Nanobody design against an AP2-like integrase N-terminal domain-containing protein

The nanobody covers a surface where a helix lies beside several strands, with hydrophobic side chains between them and a charged loop at the edge. The target is an AP2-like integrase N-terminal domain-containing protein from Phytohabitans, possibly just one domain of it. All structures and outcomes here are computed rather than measured, and real binding may differ.

Target sequence: MARLAKLVEQANLISHEPIPGTPGVLVQVQLHHDRDRGWWEVTARETRGDRRKTQQRYQSEQEAQEVLGRVYALYEGQGRWEVQNYRER

Starting nanobody: QVQLVETGGGLVQPGGSLRLSCTASGFTVDTDWLTWYRQAPGKQRELVAVILGASGYTNYTDSVRGRFTISRDNTKNMVYLQMNSLKPEDTAVYYCNVVLGPSWGQGTQVTVSS

Modelled complex:
């Protein structure tokens, strides 16, 4: 069965220094909630280069949100995060 | 399971240098987001440096910029933190982690004192 996890939050890091011919988004982070399996999953990927992902699952939203905060802090001063929430859809 | 072990800490005089190493197992360092954090006595853990995935993008907290360099060696599956021009305020336990990791290792102690 394909994943049934619901996208809860997505954040895009918008570069302060655009590079012509490339996306202005440097990094995308997503939080999914898999209601049936009971986990929360954070996925982070660079939008340039080989575009590999890193992923981790957590037993609570609180743990996942703490990790999101760590990711957001990595780029302080390098761009701005644009965050969208999908929890109430 | 991802595991990271920090080594290379020690006692050094102000102005000295140290290189910290982080040995990874259960994953390869060329595809993950690797960080160094530090925690001084009585303080919260703070970000020091990051190296990202395949791009190799690096960033540093302002207090170490220009003095510390994060790097990795994919052939040895290791991440390094080269620390130059060390100051007493750099005294801390240093931790290596993947950015999404839920837990911390024991770290390696760096003490800068005359």
């Amino acid at each position: 069965m394909a994943r049934l996890a619901k996208l809860v939050e997505q954040a895009n890091l918008i570069s302060h220094e655009p590079i012509p011919g490339t996306p202005g988004v440097l990094v995308q982070v997503q939080l999914h909630h898999d209601r049936d399996r009971g986990w929360w999953e954070v996925t982070a990927r660079e939008t340039r280069g080989d575009r590999r992902k890193t992923q981790q699952r957590y037993q609570s939203e609180q743990e996942a949100q703490e990790v999101l905060g760590r990711v957001y802090a990595l780029y302080e001063g390098q761009g701005r995060w644009e965050v969208q929430n999908y929890r109430e859809r | 399971q991802v595991q990271l072990v920090e080594t290379g800490g020690g006692l050094v005089q102000p102005g000295g240098s140290l290189r910290l190493s982080c040995t990874a197992s259960g994953f390869t360092v060329d595809t993950d987001w690797l960080t160094w954090y530090r925690q001084a006595p009585g303080k919260q853990r703070e970000l020091v440096a990051v190296i990202l995935g395949a791009s190799g993008y690096t960033n540093y907290t302002d207090s170490v910029r220009g003095r510390f360099t994060i790097s990795r060696d994919n052939t040895k599956n290791m991440v390094y933190l080269q620390m130059n021009s060390l100051k007493p305020e750099d005294t801390a336990v240093y931790y290596c982690n993947v950015v999404l990791g839920p837990s911390w290792g024991q770290g390696t102690q760096v003490t800068v004192s005359s």

Numbering is sequential along each chain, not an antibody scheme. Initially, binder Trp33 in CDR1 spans the target's strands and helix, CDR2 meets target Glu46 and Tyr75, and Leu100 in CDR3 lies along a strand. Binder Leu47, Val50 and Val99 gather around target Leu74.

Trial 1 mutates tryptophan 33 to leucine and serine 55 to tyrosine. The variant is predicted to perform worse than the starting design. The tryptophan reaches from target Val27 and Ala44 to Tyr75, and the serine hydrogen bonds to target Glu46. Leucine may be too small for that span, or tyrosine too bulky, but the variant cannot be placed reliably.

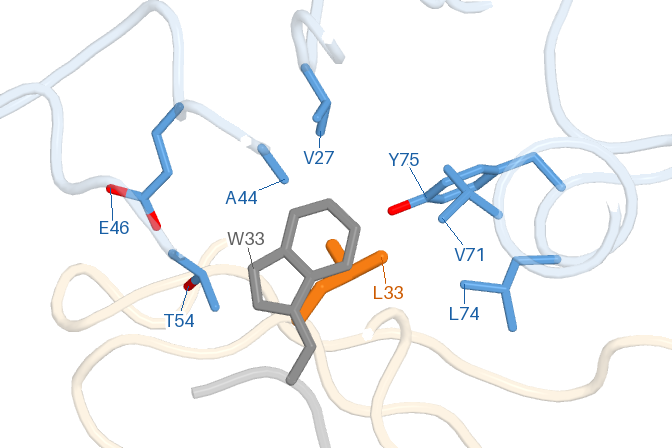
Tryptophan 33 to leucine near target Val27, Ala44 and Tyr75, with the old side chain gray, the new orange and target residues blue. Only one of the repeated predictions is pictured each time, with dashes for its possible hydrogen bonds; the text goes by what most predictions agree on, which may be fewer bonds.

Trial 2 mutates valine 99 to tryptophan and proline 102 to arginine. Predicted affinity is lower than the starting design's. The valine rests on target Leu74, while the proline only grazes target Gln56. The new contacts are uncertain, though tryptophan could crowd the helix.

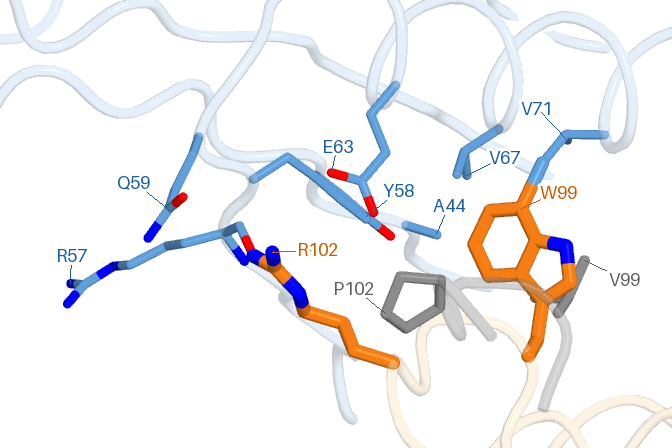
Valine 99 to tryptophan and proline 102 to arginine, with target Tyr58, Glu63 and Val71.

Trial 3 mutates tyrosine 57 to phenylalanine and leucine 100 to tyrosine. The expected effect is to reduce binding, so the starting design stays. The original tyrosine contacts target Tyr75, and the leucine lies against target Val42 and Thr54 through Gln56. Burying a hydroxyl at position 100 may be costly, but no dependable pose supports this.

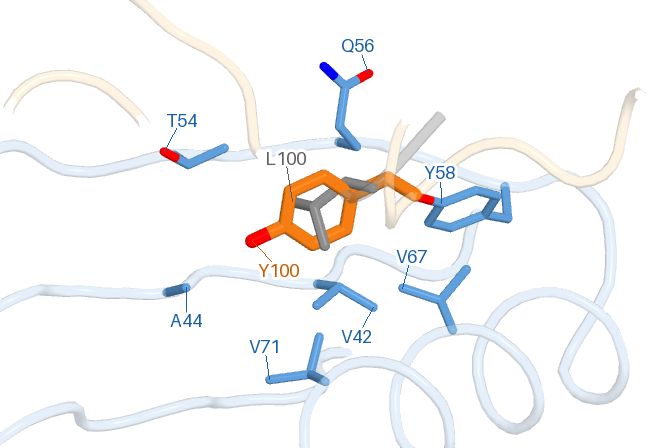
Leucine 100 to tyrosine, with target Val42, Thr54 and Val67.

Trial 4 mutates glycine 101 to asparagine and proline 102 to serine. Predicted affinity improves, and both are carried forward. Two residues that hardly met the target now form hydrogen bonds, the asparagine to target Arg70 through a backbone interaction and the serine to target Glu63. Binder Leu100 leaves target Val42, but tying CDR3 to the helix plausibly outweighs that.

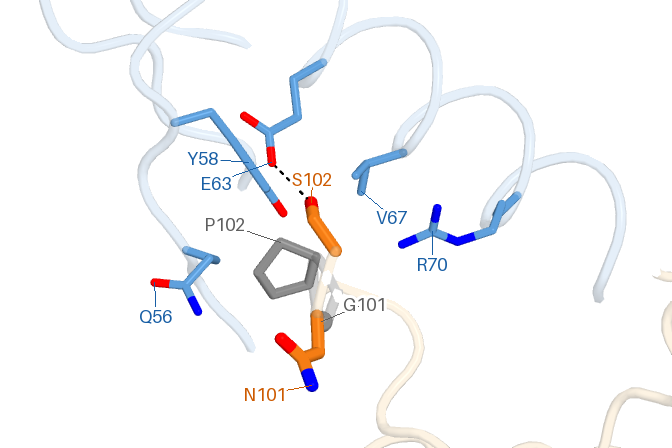
Glycine 101 to asparagine and proline 102 to serine, with target Glu63 and Arg70.

Trial 5 mutates leucine 34 to methionine and tyrosine 57 to glycine. The variant is modelled on par with the best design so far and is not kept. Neither residue at 34 steadily touches the target. Glycine gives up contacts with target Tyr75 and Gln78, perhaps offset by a new hydrogen bond from binder Trp33 to target Tyr75.

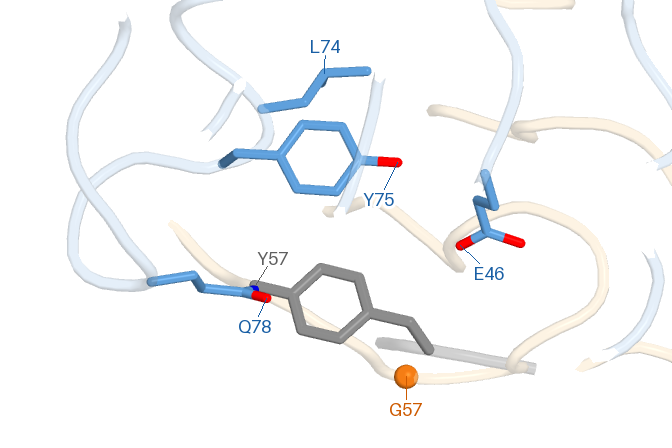
Tyrosine 57 to glycine, with target Tyr75 and Gln78.

Trial 6 mutates aspartate 32 to lysine and leucine 52 to asparagine. Computed affinity is far lower than that of the best design so far. The aspartate hydrogen bonds to target Thr54, and the leucine covers target Glu46 and Tyr75. No clear binding mode emerges; lysine may be repelled by target Arg52, and asparagine offers less nonpolar surface.

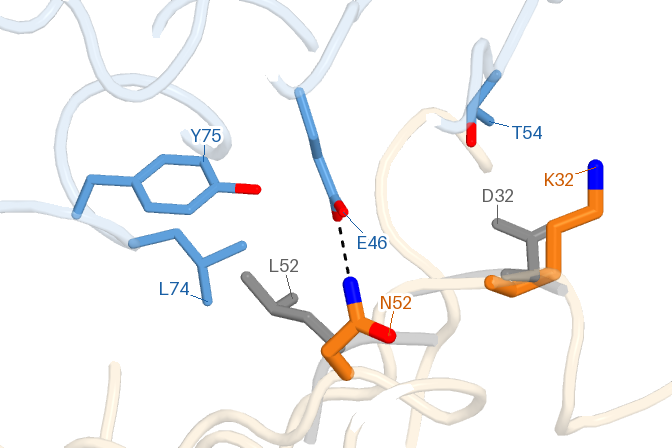
Aspartate 32 to lysine and leucine 52 to asparagine, with target Glu46, Thr54 and Tyr75.

Trial 7 mutates leucine 52 to aspartate and asparagine 101 to proline. The predicted effect is to reduce binding sharply. The geometry is unresolved, but aspartate would put a negative charge beside target Glu46. Proline restricts the backbone and could disrupt the hydrogen bond to target Arg70.

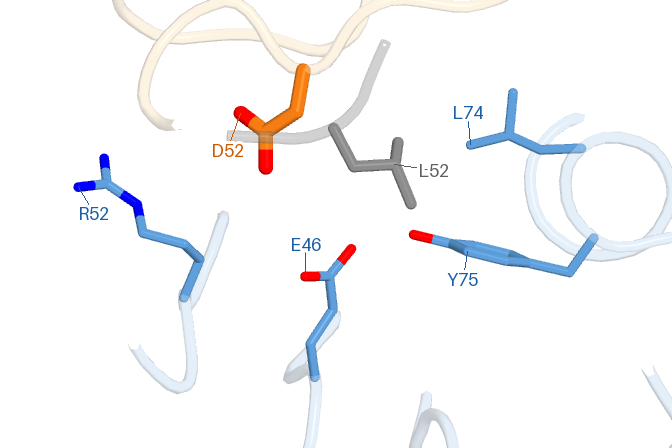
Leucine 52 to aspartate, with target Glu46 and Tyr75.

Trial 8 mutates aspartate 32 to glycine and tryptophan 33 to phenylalanine. Expected affinity is greatly reduced, with no trustworthy pose. In the best design so far, the tryptophan also reaches target Val71 and Leu74. A smaller ring probably bridges strands and helix less well, while glycine has no side chain to bond with target Thr54.

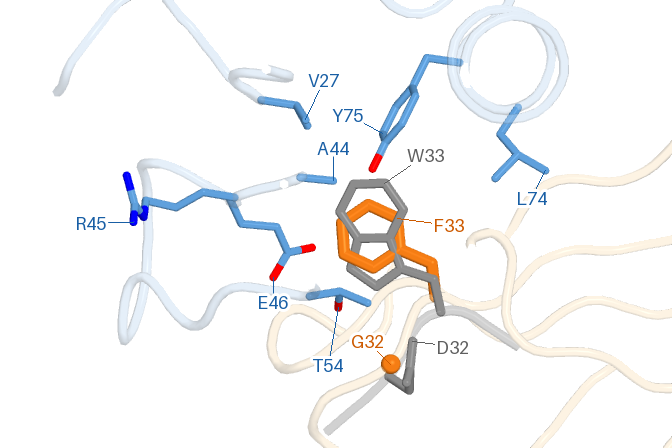
Aspartate 32 to glycine and tryptophan 33 to phenylalanine, with target Val27, Thr54 and Leu74.

Trial 9 mutates serine 55 to tryptophan and leucine 100 to glutamine. The variant is predicted to perform far worse than the best design so far. Its placement is uncertain, but tryptophan removes the hydroxyl that bonds to target Glu46, and glutamine would bring a polar amide where leucine meets target Val67.

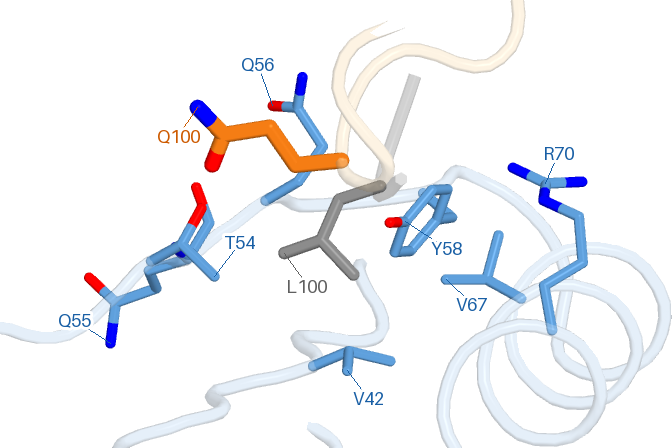
Leucine 100 to glutamine, overlaid on the earlier design's pose, with target Thr54, Gln56 and Val67.

Trial 10 mutates valine 50 to phenylalanine and valine 99 to glutamine. Modelled affinity is much lower. Both valines touch target Leu74, and the second also meets target Arg70 and Val71. Compact nonpolar groups seem to suit this helix face, although the replacements cannot be located with confidence.

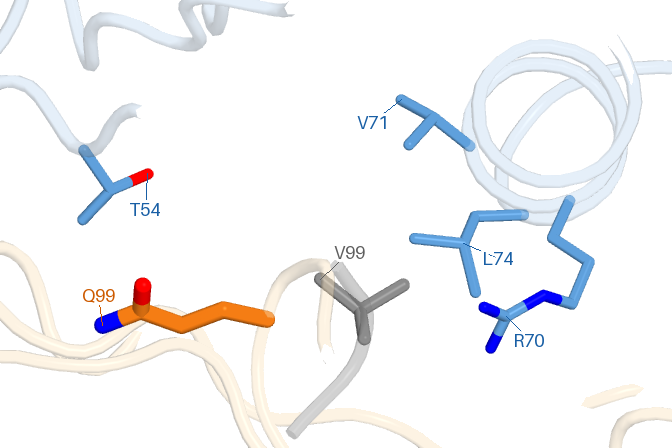
Valine 99 to glutamine, with target Arg70, Val71 and Leu74.

Trial 11 mutates alanine 54 to methionine and valine 99 to leucine. The computed effect is to weaken binding. The alanine sits against target Asp50 and the valine against the helix. Both replacements are hydrophobic but longer, suggesting a problem of fit that the uncertain structure cannot confirm.

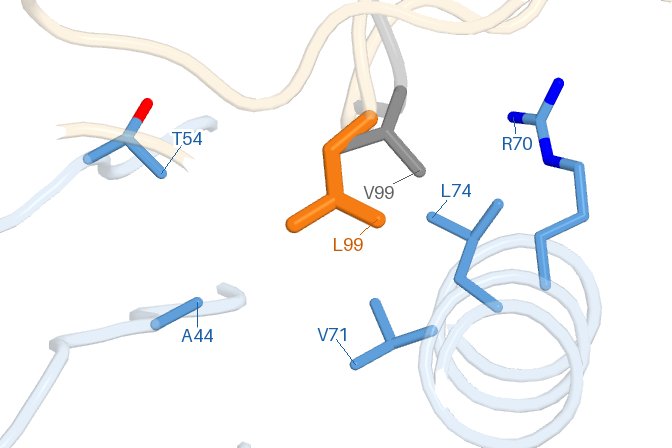
Valine 99 to leucine, with target Arg70, Val71 and Leu74.

Trial 12 mutates serine 55 to phenylalanine and asparagine 101 to aspartate. Predicted affinity is reduced. Aspartate might pair with target Arg70, the asparagine's partner, but no reliable complex shows this. Phenylalanine cannot replace the serine's side-chain hydrogen bond to target Glu46, a possible cost shared by every aromatic tried here.

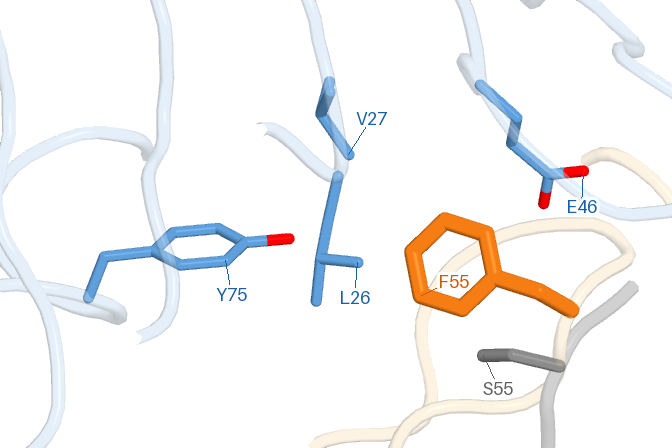
Serine 55 to phenylalanine, with target Glu46 and Tyr75.

Trial 13 mutates glycine 53 to proline and serine 102 to leucine. The variant is predicted to outperform the best design so far, and both mutations are kept. Proline meets target Arg52, where glycine had no lasting contact, and binder Ala54 gains a backbone hydrogen bond to target Glu46. Leucine trades the hydrogen bond to target Glu63 for packing against target Tyr58, Glu63, Glu66 and Val67. A stiffer CDR2 and more buried surface may both contribute.

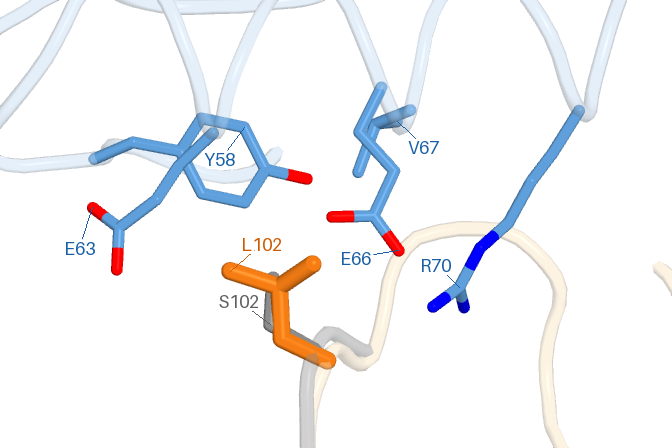
Serine 102 to leucine, with target Tyr58, Glu63, Glu66 and Val67.

Trial 14 mutates tyrosine 57 to arginine and leucine 102 to isoleucine. Expected affinity is about the same, and neither is adopted. Arginine loses target Tyr75 and only brushes Gln78, while isoleucine keeps target Glu63 and Glu66 but loses Tyr58 and Val67. Binder Ser55 and Asn59 also shed hydrogen bonds. The contacts do not explain why the outcome holds.

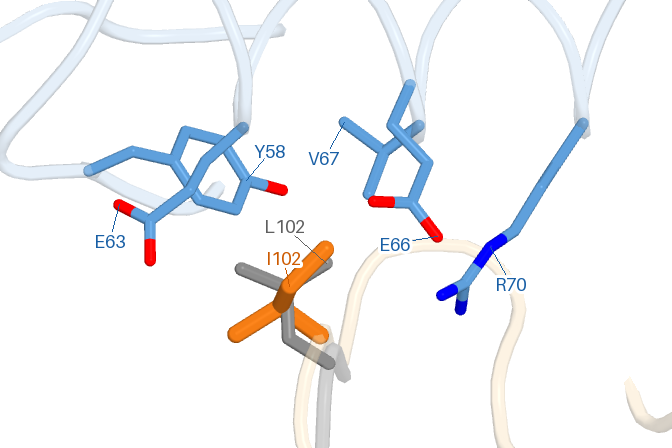
Leucine 102 to isoleucine, with target Tyr58, Glu63 and Glu66.

Trial 15 mutates proline 53 to valine and alanine 54 to proline. The modelled effect is to reduce binding. Valine leaves target Arg52 and scarcely reaches Glu46. The new proline touches target Asp50 and Arg52, but the backbone hydrogen bond to target Glu46 disappears, plausibly because proline has no amide hydrogen to donate.

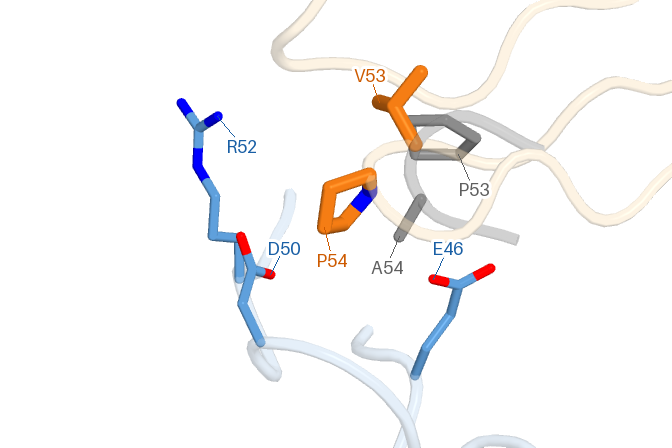
Proline 53 to valine and alanine 54 to proline, with target Glu46, Asp50 and Arg52.

Trial 16 mutates aspartate 32 to glutamate and leucine 100 to phenylalanine. Computed affinity improves, and both are carried forward. Glutamate loses the hydrogen bond to target Thr54. Phenylalanine exchanges target Val42 and Gln55 for Ala44, retaining Thr54, Gln56, Val67 and the backbone bond to Tyr58. Binder Val99 gains a backbone bond to target Arg70 while losing some helix packing. The ring may fill the space between strands and helix well, but its contribution is not isolated.

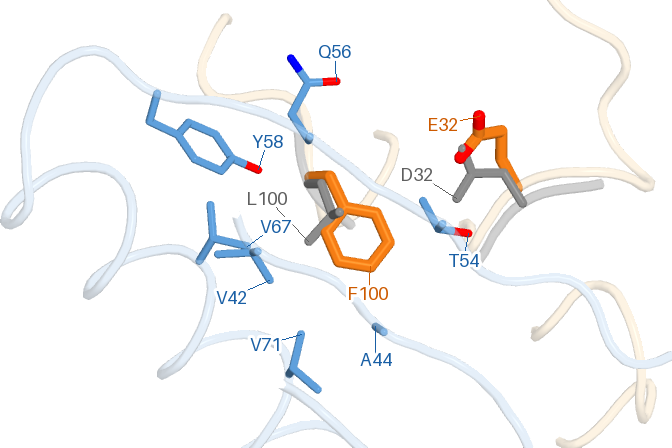
Aspartate 32 to glutamate and leucine 100 to phenylalanine, with target Ala44, Thr54 and Val67.

Trial 17 mutates alanine 54 to valine and phenylalanine 100 to leucine. The variant is predicted to match the best design so far, which stays. Valine preserves the backbone bond to target Glu46. Leucine swaps target Ala44 for Gln55, and binder Glu32 gains a hydrogen bond to target Thr54. Phenylalanine therefore seems dispensable, at least alongside this valine.

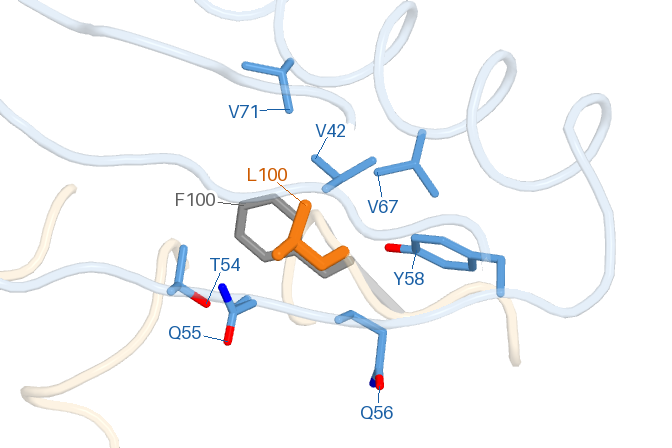
Phenylalanine 100 to leucine, with target Thr54, Gln55 and Val67.

The best design overall comes from trial 16 and differs from the start by Glu32, Pro53, Phe100, Asn101 and Leu102. It is predicted to bind far better than the starting nanobody, with moderate confidence in its interface.

Final nanobody: QVQLVETGGGLVQPGGSLRLSCTASGFTVDTEWLTWYRQAPGKQRELVAVILPASGYTNYTDSVRGRFTISRDNTKNMVYLQMNSLKPEDTAVYYCNVVFNLSWGQGTQVTVSS

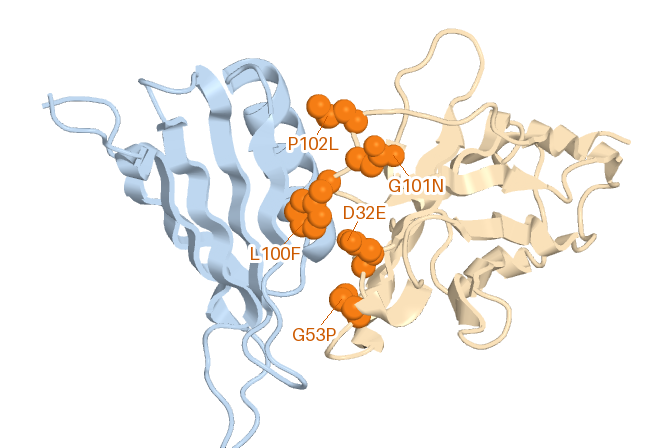
The final complex, with the target pale blue, the binder pale orange and side chains that differ from the start as orange spheres.

Because mutations come in pairs, preferences at single positions remain inferences. The predictions favor a hydrophobic center on the binder: tryptophan at 33 across strands and helix, compact valines at 50 and 99 against target Leu74, leucine at 52 against target Tyr75, and phenylalanine or leucine at 100. Around it, they favor proline at 53, alanine or valine at 54 and serine at 55 facing the target's Glu46 and adjoining loop, with asparagine at 101 and leucine or isoleucine at 102 along the helix. Binder position 57 appears tolerant. They disfavor variants that shrink residue 33, enlarge 50 or 99, or place lysine or glycine at 32, a polar group at 52 or 100, proline at 54 or an aromatic ring at 55.